The surface that this binder covers on NrdR, a transcriptional repressor from Clostridia, is a largely helical patch of hydrophobic side chains bordered by charged ones. The binder is a 69-residue minibinder with three helices. All structures, and all verdicts on whether a change strengthens, weakens or preserves binding, are computed rather than measured.

Target sequence: MKCPVCNYHDSRVLDSRPVDDDASIKRRRECPMCGKRFTTYEVVDTVPIDVVKRSGKHEFFDKHKLMLGIQRACQKRPVNAEVIAASIEAELQNSIVNEVTSHDIGEMVLKRLRDIDIVSYIRFASVYREFTDIDSFMEEIRSLSKGRPRKPKKSAEAKTEEKTEESGEGTKKSAT

Starting binder sequence: QEILSIFDFLDILIDALINGKLDSMKKLKKSFEEQKEYWEEDNEEDSEDDKKLLKLISKVIEKFIKENQ

Structure prediction before any mutation:
């Protein structure tokens, strides 16, 4: 660490202590050239998660925006939008990728809602997914009501349904 | 007739899809047409999302009736 007084290229660490609930390291340093003592803080460099919208626009992941979107879709339902949004943030932060699609985020929401409340799941899906295949939507509803995923008919179309899931748009620009 | 919330209507629609009764779905279609203008003009915060849901509901009802005539 360069000395802030004499610009000597190095400094020695005299003391290191965790601060801010272990989120930062406070270090006391001394310049071996001029003897100046100074303090530095070491923080984790967080790389923002980039969300690629269906329009092709990019925005940073915002847990609060996601929470508000879930709250609107699940209004008057027994769904804790804050818990869902926090769970998704944790999964994204533990990912090795710094970029996700709004489709991926929407599917993460739907996966959690499926186990919590089927009406909330369907309402969020209706806004988030652009259903081009009504048959697939109707079959999914029947599968959820029985408590089992419906097996696809024995044909190639079942894999096409999975393939088109990336087209979902969960972003409500008017919500911001 | 009583005006349902869109959530209450959706619950009834899901039950009708599962039970597969054409007469029930025809009654739901009539109820939907009578109520959809009310839901479109509702002062809900996110009326664009409600319009998308209403379009989906309409398509599902029409498809079921067409296939079960």
């Amino acid at each position: 660490m360069k000395c802030p007084v004499c610009n000597y290229h190095d400094s020695r660490v005299l003391d290191s202590r965790p601060v801010d609930d272990d989120a930062s390291i406070k270090r006391r340093r001394e310049c071996p050239m001029c003897g100046k003592r100074f303090t530095t803080y070491e923080v984790v460099d967080t790389v923002p998660i980039d969300v690629v919208k269906r329009s092709g626009k990019h925005e940073f992941f915002d847990k609060h925006k996601l929470m508000l979107g879930i709250q609107r879709a699940c209004q008057k339902r027994p769904v804790n939008a804050e818990v869902i949004a926090a769970s998704i943030e944790a999964e994204l932060q533990n990912s090795i990728v710094n970029e996700v699609t709004s489709h991926d985020i929407g599917e993460m929401v739907l996966k959690r809602l499926r186990d919590i409340d089927i009406v909330s799941y369907i309402r969020f899906a209706s806004v988030y997914r652009e259903f081009t295949d009504i048959d697939s939507f109707m079959e999914e509803i029947r599968s959820l009501s029985k408590g089992r995923p419906r097996k696809p008919k024995k044909s190639a179309e079942a894999k096409t349904e999975e393939k088109t899931e990336e087209s979902g748009e969960g972003t409500k620009k008017s919500a911001t | 007739q009583e005006i349902l919330s869109i959530f209450d209507f959706l619950d009834i629609l899901i039950d009708a899809l599962i039970n597969g009764k054409l007469d029930s779905m025809k009654k739901l279609k009539k109820s939907f047409e009578e109520q959809k203008e009310y839901w479109e003009e509702d002062n809900e915060e996110d009326s664009e999302d409600d319009k998308k849901l209403l379009k989906l509901i309409s398509k599902v009802i029409e498809k079921f009736i067409k296939e079960n005539q």

At the start, binder helix 1 places Phe7 on target Arg123 and Ile14 on target Ile122 and Ile141. Helix 3 lays Leu56 and Val60 against target Phe137, while its Asp50 and Lys63 form salt bridges with target Arg123 and Asp135, respectively. Each round makes substitutions in the best binder so far, called the working design.

Round 1 changes aspartate 49 to isoleucine and lysine 52 to valine. Swapped into the working design, the pair leaves predicted binding about the same and is not kept. Both positions lie in binder helix 3, where Asp49 rests on target Val127 and Lys52 has no steady partner on the target. The variant cannot be placed reliably, so its contacts are unknown.

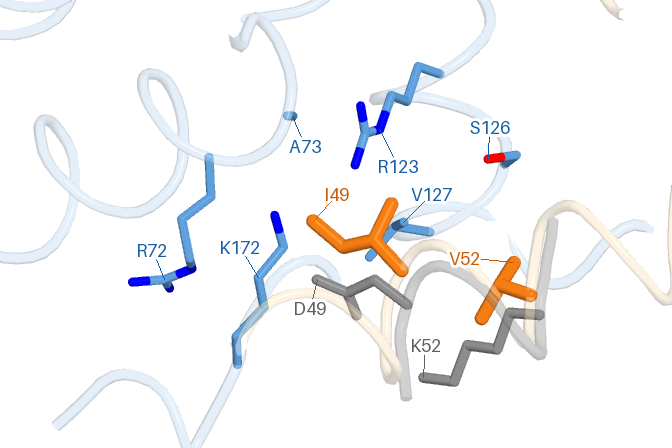
Aspartate 49 to isoleucine and lysine 52 to valine are overlaid on the earlier pose near target Arg123, Ser126 and Val127, with old side chains gray, new ones orange and target residues blue. Each close-up shows one of several predicted models, with close polar atoms joined by dashes; the text follows the consensus of the predictions, so the two can differ.

Round 2 changes phenylalanine 7 to aspartate and leucine 10 to phenylalanine in helix 1. Versus the working design, this variant is predicted to bind about equally well and is set aside. The pose shifts, and binder Phe10 packs against target Val119 and Ile122, whereas leucine only grazes Val119. Binder position 7 trades its contact with target Arg123 for a salt bridge to Arg77, but its new negative charge lies near target Asp117. Gains and penalties may cancel.

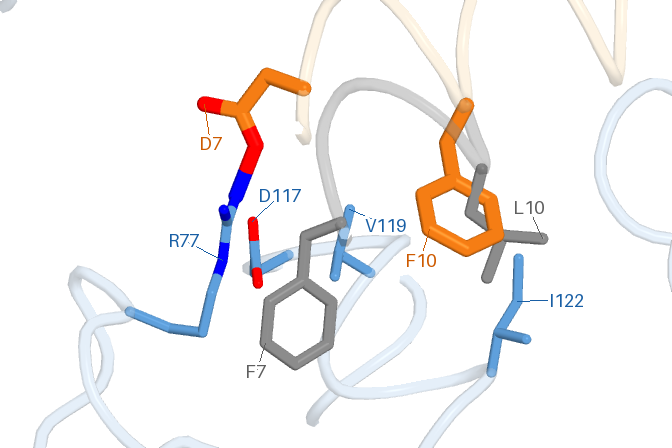
Phenylalanine 7 to aspartate and leucine 10 to phenylalanine appear with target Arg77, Asp117, Val119 and Ile122, the old binder overlaid on the new pose.

Round 3 changes phenylalanine 64 to aspartate in helix 3. Next to the working design, the variant is expected to bind about as well, and phenylalanine stays. The tie suggests that the ring's contact with target Met138 is dispensable here, although the variant has no dependable pose to confirm this.

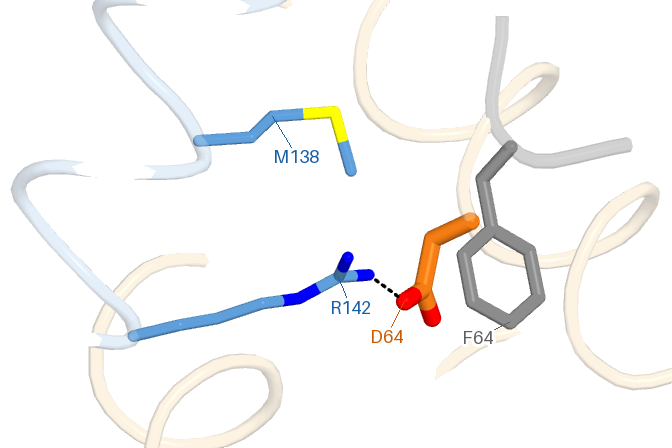
Phenylalanine 64 to aspartate is shown with target Met138 and Arg142.

Round 4 changes phenylalanine 7 to alanine and aspartate 46 to phenylalanine. Together, the substitutions greatly boost predicted binding, and both enter the working design. Where binder Phe7 leans on target Arg123, alanine only brushes Gln75, Arg77 and Val119. Binder loop position 46 gives up its salt bridge with target Arg72 and finds no steady replacement. Elsewhere, binder Ile14, Ile18 and Leu53 gain packing on target Ile118, Ile141 and Phe137, respectively, while binder Phe64 leaves Met138. Less bulk at position 7 may let the helices settle onto the hydrophobic patch, but neither substitution is tested alone.

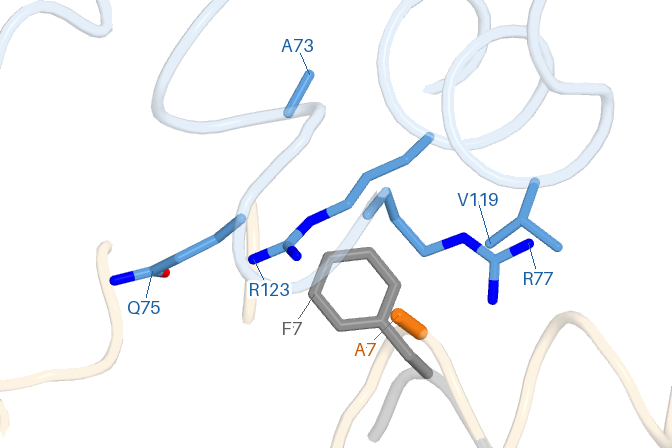
Phenylalanine 7 to alanine is shown with target Gln75, Arg77, Val119 and Arg123.

Round 5 changes leucine 17 to valine in helix 1. Versus the working design, the variant is predicted to bind better, and it is carried forward. Valine keeps leucine's contacts with target Ile141 and Arg142 but releases Met138. As the pose shifts, binder Phe64 regains Met138, and binder Ser5 and Lys63 meet target Lys76 and Ile134, although binder Leu53 and Leu56 lose some packing. The shorter, still hydrophobic side chain seems to allow a better overall fit.

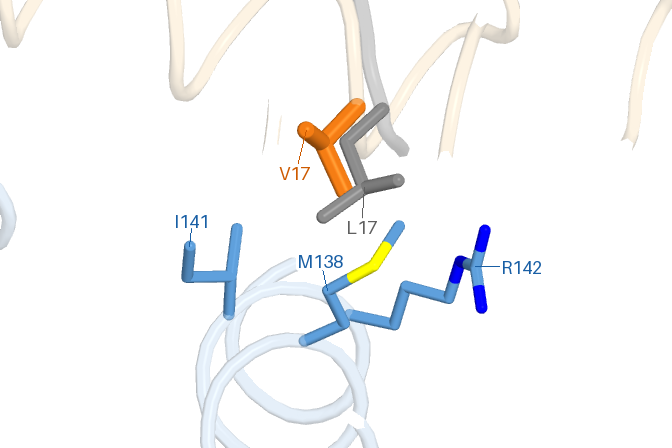
Leucine 17 to valine is shown with target Met138, Ile141 and Arg142.

Round 6 changes isoleucine 14 to tryptophan and aspartate 49 to histidine. Next to the working design, this variant is modelled to bind far worse and is dropped. Binder Ile14 nestles among target Ile118, Val119, Ile122 and Ile141, and binder Asp49 touches Val127. A large indole may fit that cluster poorly, but no reliable pose emerges to show what either new residue does.

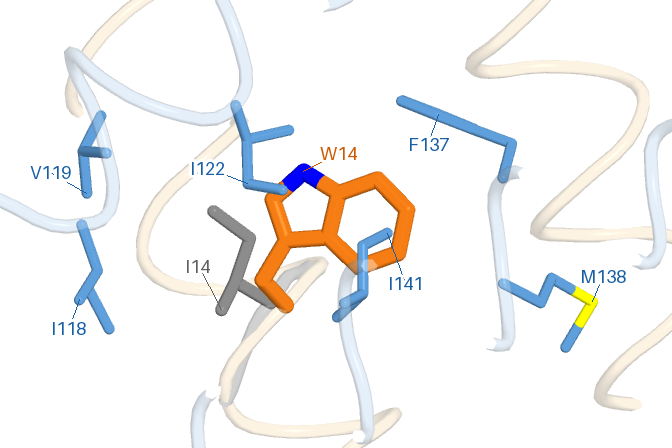
Isoleucine 14 to tryptophan is overlaid on the earlier pose among target Ile118, Val119, Ile122 and Ile141.

Round 7 changes leucine 10 to alanine and glutamate 37 to lysine. Introduced into the working design, the pair severely impairs predicted binding and is discarded. Binder Leu10 now lies against target Val119 and Arg123, while Glu37, in helix 2, makes no lasting target contact. Lost leucine packing is the simpler explanation, though the variant's placement is uncertain and the charge reversal could contribute.

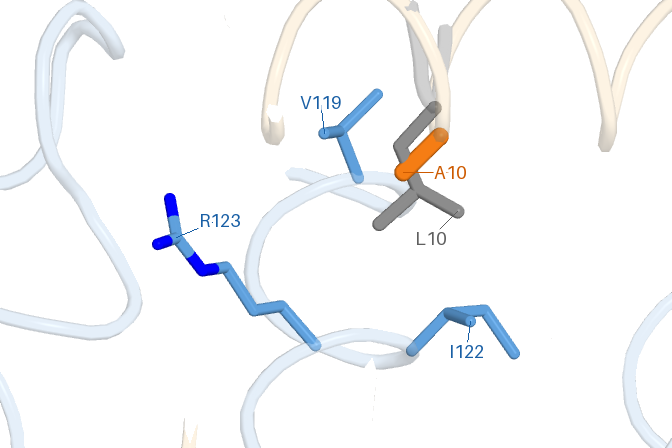
Leucine 10 to alanine is overlaid on the earlier pose beside target Val119, Ile122 and Arg123.

Round 8 changes leucine 56 to histidine in helix 3. Compared with the working design, the variant is expected to bind worse, so leucine stays. Histidine preserves the contact with target Phe137 and adds a hydrogen bond to the backbone of target Phe131. That bond probably fails to repay the cost of taking a polar ring out of water and setting it against aromatic side chains.

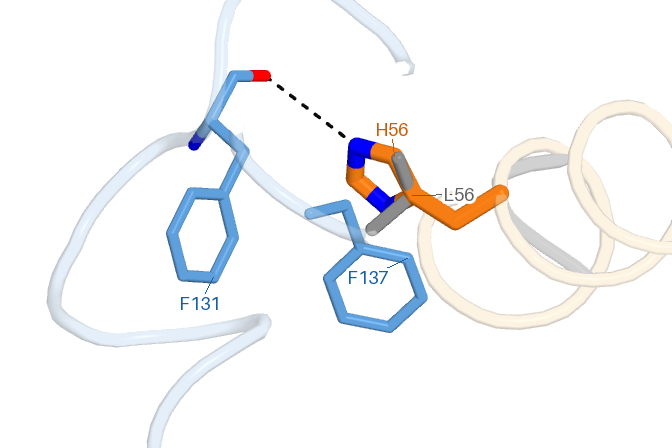
Leucine 56 to histidine appears with target Phe131 and Phe137, the old binder overlaid on the new pose.

Round 9 changes aspartate 11 to leucine and valine 17 to glycine in helix 1. Beside the working design, the variant has far weaker predicted binding and is not kept. Beforehand, binder Asp11 touches target Val119, and binder Val17 covers Ile141 and Arg142. Glycine has no side chain to pack and tends to destabilize helices, but without a trustworthy pose or separate tests the cause remains open.

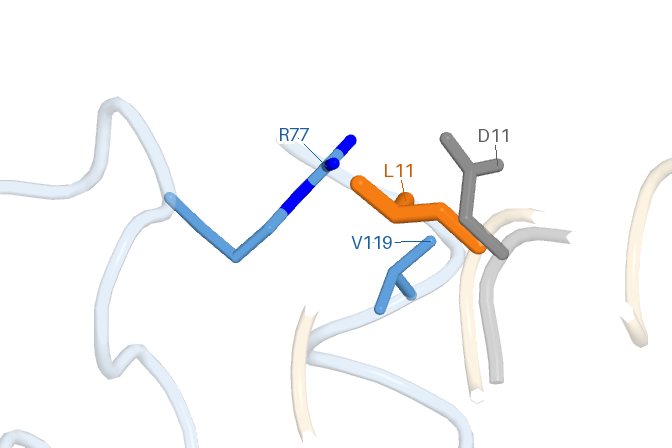
Aspartate 11 to leucine is overlaid on the earlier pose near target Arg77 and Val119.

Round 10 changes leucine 10 to alanine and valine 60 to glycine. Swapped into the working design, these substitutions sharply reduce computed binding and are rejected. Binder Ala10 still reaches target Val119 but no longer Arg123. In helix 3, valine's packing on target Phe137 and Met138 gives way to glancing contact with Ile134 and Met138. The pose shifts, with mixed contact changes elsewhere. Removing hydrophobic bulk from both helices plausibly loosens the interface.

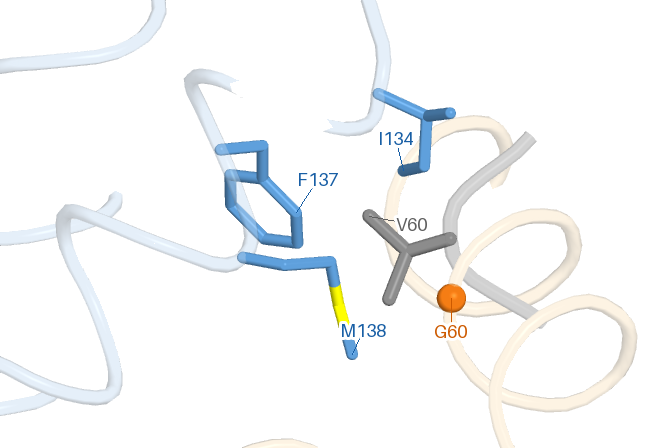
Valine 60 to glycine is shown with target Ile134, Phe137 and Met138.

Round 11 changes leucine 10 to threonine and isoleucine 18 to leucine. Versus the working design, the variant is predicted to bind worse and is left behind. Binder Thr10 keeps target Val119 and Arg123 and adds Ile122. Further along helix 1, Leu18 holds target Ile141 but exchanges Ser145 for Arg142, and binder Phe64 slips off Met138. The cost could come from a hydroxyl in hydrophobic surroundings or from the altered branching at position 18.

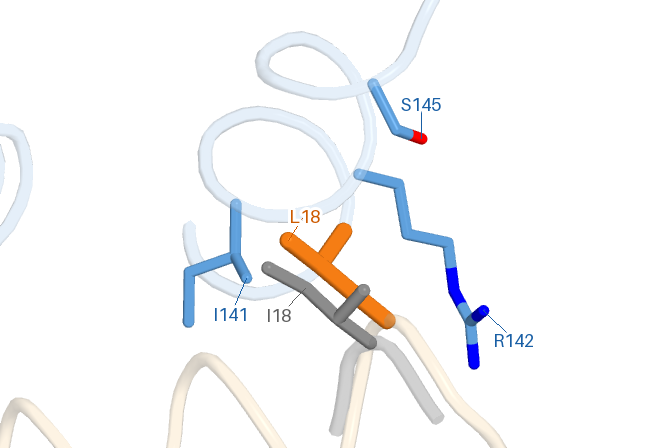
Isoleucine 18 to leucine is shown with target Ile141, Arg142 and Ser145.

Round 12 changes isoleucine 18 to histidine and leucine 56 to phenylalanine. Next to the working design, this variant is computed to bind far worse, and neither substitution is kept. Binder His18 leaves target Ile141 and lies against Ser145 and Arg150, while binder Phe56 extends beyond target Phe137 to Phe131 and Ile134. In the shifted pose, binder Asp8 pairs with target Arg77, but binder Ser5 and Ile6 lose Lys76 and Arg123. The rings may win local contacts at the expense of the seating of helix 1.

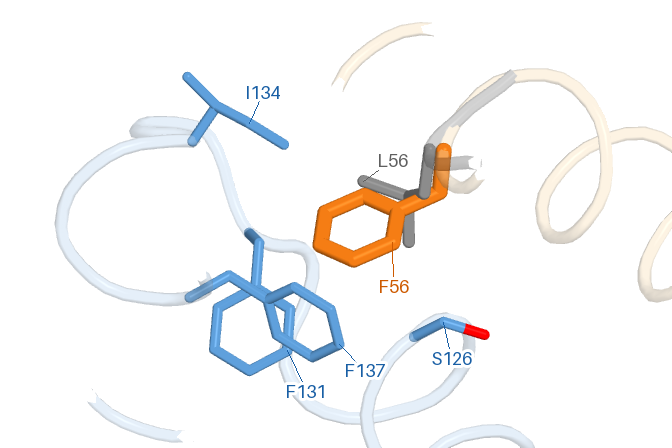
Leucine 56 to phenylalanine appears with target Phe131, Ile134 and Phe137, the old binder overlaid on the new pose.

Round 13 changes isoleucine 14 to tryptophan alone. Placed in the working design, the substitution impairs predicted binding and is dropped. Tryptophan keeps target Ile118, Ile122 and Ile141 and trades Val119 for Leu144. The binder moves, and its Ser5, Ala7 and Ile18 lose packing, which suggests that the indole is too bulky. The larger loss in round 6 implies that histidine 49 adds a penalty in that combination.

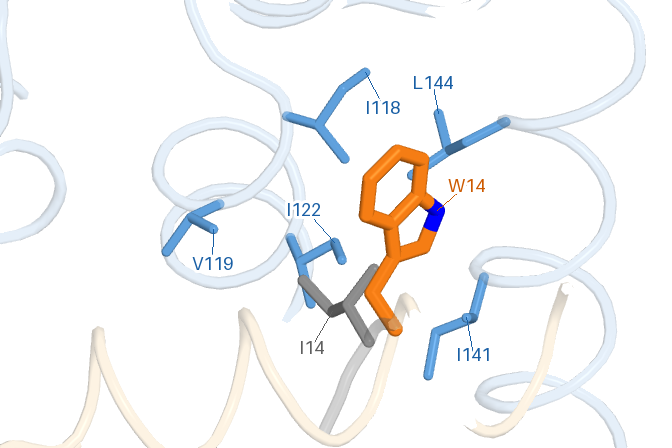
Isoleucine 14 to tryptophan is shown with target Ile118, Val119, Ile122, Ile141 and Leu144.

Round 14 changes aspartate 11 to glutamate and lysine 51 to arginine. Versus the working design, the variant is expected to bind better, and both substitutions are adopted. Binder Glu11 retains the contact with target Val119 and, being a methylene longer, reaches target Arg77 to form a salt bridge. Binder Glu67 also no longer sits near the like-charged target Asp135. Position 51 in helix 3 has no steady target contact before or after, so glutamate is the likelier contributor, though its effect is not isolated.

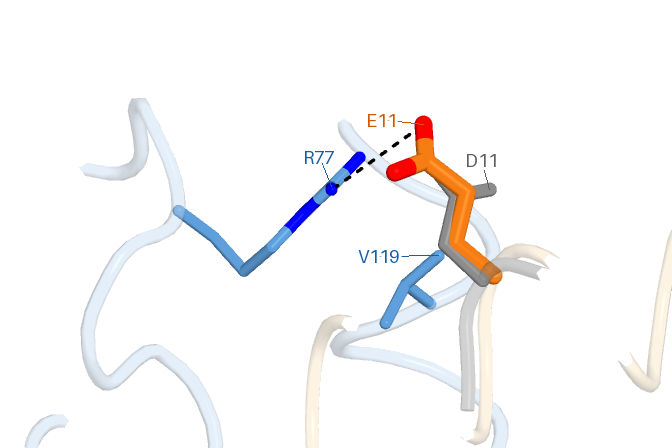
Aspartate 11 to glutamate is shown with target Arg77 and Val119.

Round 15 changes isoleucine 6 to serine in helix 1. Next to the working design, the variant is predicted to bind far worse, and isoleucine remains. Packing against target Arg123 is replaced by a hydrogen bond to it. Arginine has a long aliphatic stem as well as a charged tip, and covering this one appears to be worth more than a bond that water could also supply.

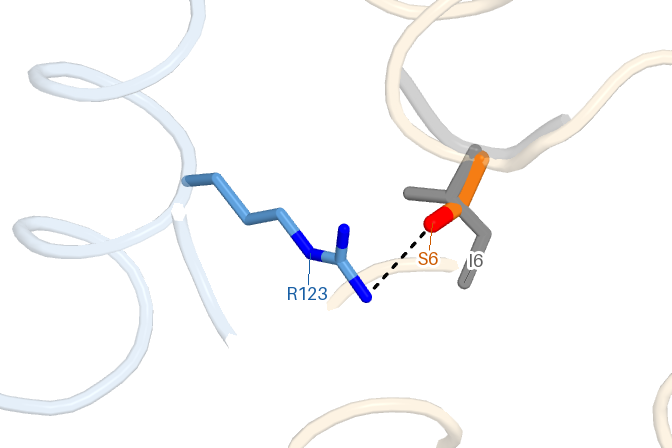
Isoleucine 6 to serine is shown with target Arg123.

Round 16 changes leucine 10 to alanine and glutamate 11 to arginine. Swapped into the working design, the pair greatly weakens modelled binding and is discarded. Binder Ala10 loses target Arg123 and scarcely reaches Val119. Binder Arg11 still touches Val119 but cannot pair with the positive target Arg77, and binder Ile6 and Ile18 also lose packing. Every variant with Ala10 fares far worse, which points to a need for bulk there, although each carries a second substitution.

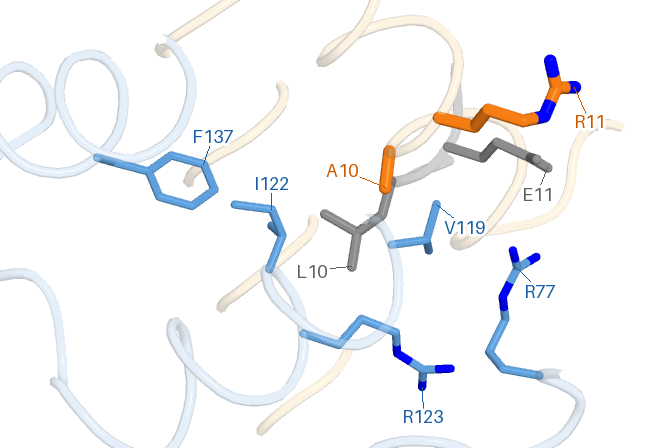
Leucine 10 to alanine and glutamate 11 to arginine are shown with target Arg77, Val119 and Arg123.

Round 17 changes isoleucine 6 to glutamate and glutamate 11 to valine. Against the working design, predicted binding is far worse, and the variant is rejected. Binder Glu6 forms a salt bridge with target Arg123 in place of isoleucine's packing, while binder Val11 forfeits the Arg77 bridge and only skims Val119. As in round 15, a polar bond seems a poor substitute for packing at position 6, but the loss at position 11 may matter as much.

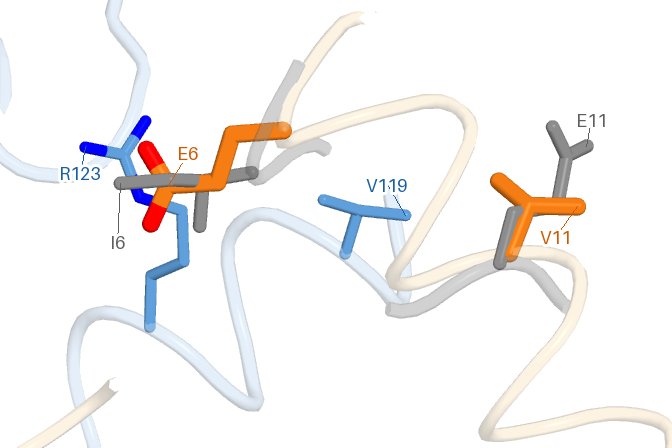
Glutamate 11 to valine and isoleucine 6 to glutamate appear with target Val119 and Arg123, the old binder overlaid on the new pose.

Round 18 changes serine 5 to aspartate and leucine 53 to glycine. Next to the working design, the variant is expected to bind far worse and is not kept. Binder loop position 5 turns its contact with target Lys76 into a salt bridge. Binder Gly53 loses leucine's packing on target Arg123 and merely grazes Ser126 and Val127. Binder Leu56 gains contacts, but Leu10, Val17 and Asp49 each lose some. A gap beside Arg123 and a more flexible helix 3 may outweigh the new charge pair.

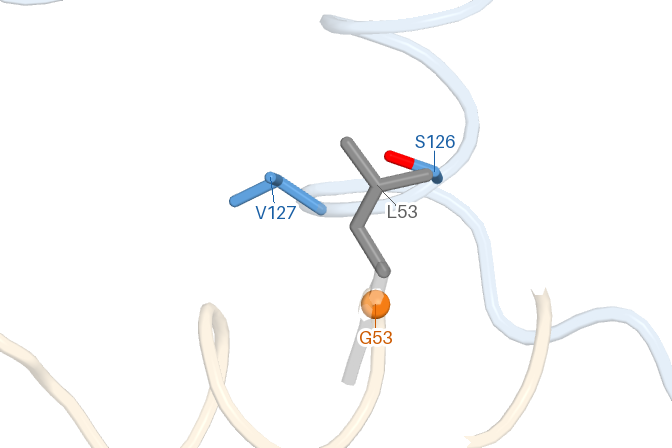
Leucine 53 to glycine appears with target Ser126 and Val127, the old binder overlaid on the new pose.

The best design overall is the one from round 14, which differs from the start by Ala7, Glu11, Val17, Phe46 and Arg51. It is predicted to bind far better than the starting binder, and its interface is modelled with confidence.

Final binder sequence: QEILSIADFLEILIDAVINGKLDSMKKLKKSFEEQKEYWEEDNEEFSEDDRKLLKLISKVIEKFIKENQ

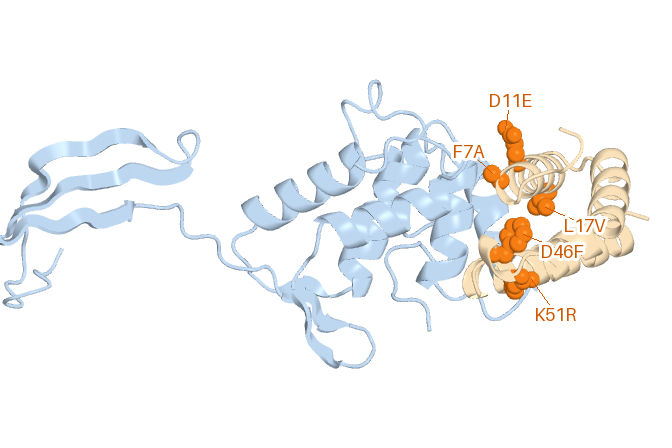
The final complex shows the target in pale blue and the binder in pale orange, with side chains that differ from the start as orange spheres.

Against this target, the predictions favor medium-sized aliphatic side chains on two binder helices. On helix 1, Leu10, Ile14, Val17 and Ile18 cover the target surface around Val119, Ile122 and Ile141. On helix 3, Leu56 and Val60 cover target Phe137 and its neighbors. Binder Ile6 and Leu53 pack against target Arg123. Salt bridges complete the interface, joining binder Glu11, Asp50 and Lys63 to target Arg77, Arg123 and Asp135, although positions 50 and 63 are untested.

The predictions also favor valine over leucine at binder position 17, alanine at 7 together with phenylalanine at 46, and glutamate at 11 together with arginine at 51. They disfavor tryptophan at 14 and polar replacements at 6 or 56, even ones that add a bond to the target. On the less direct evidence of paired substitutions, they also argue against alanine at 10, glycine at 17, 53 or 60, and giving up the negative charge at 11.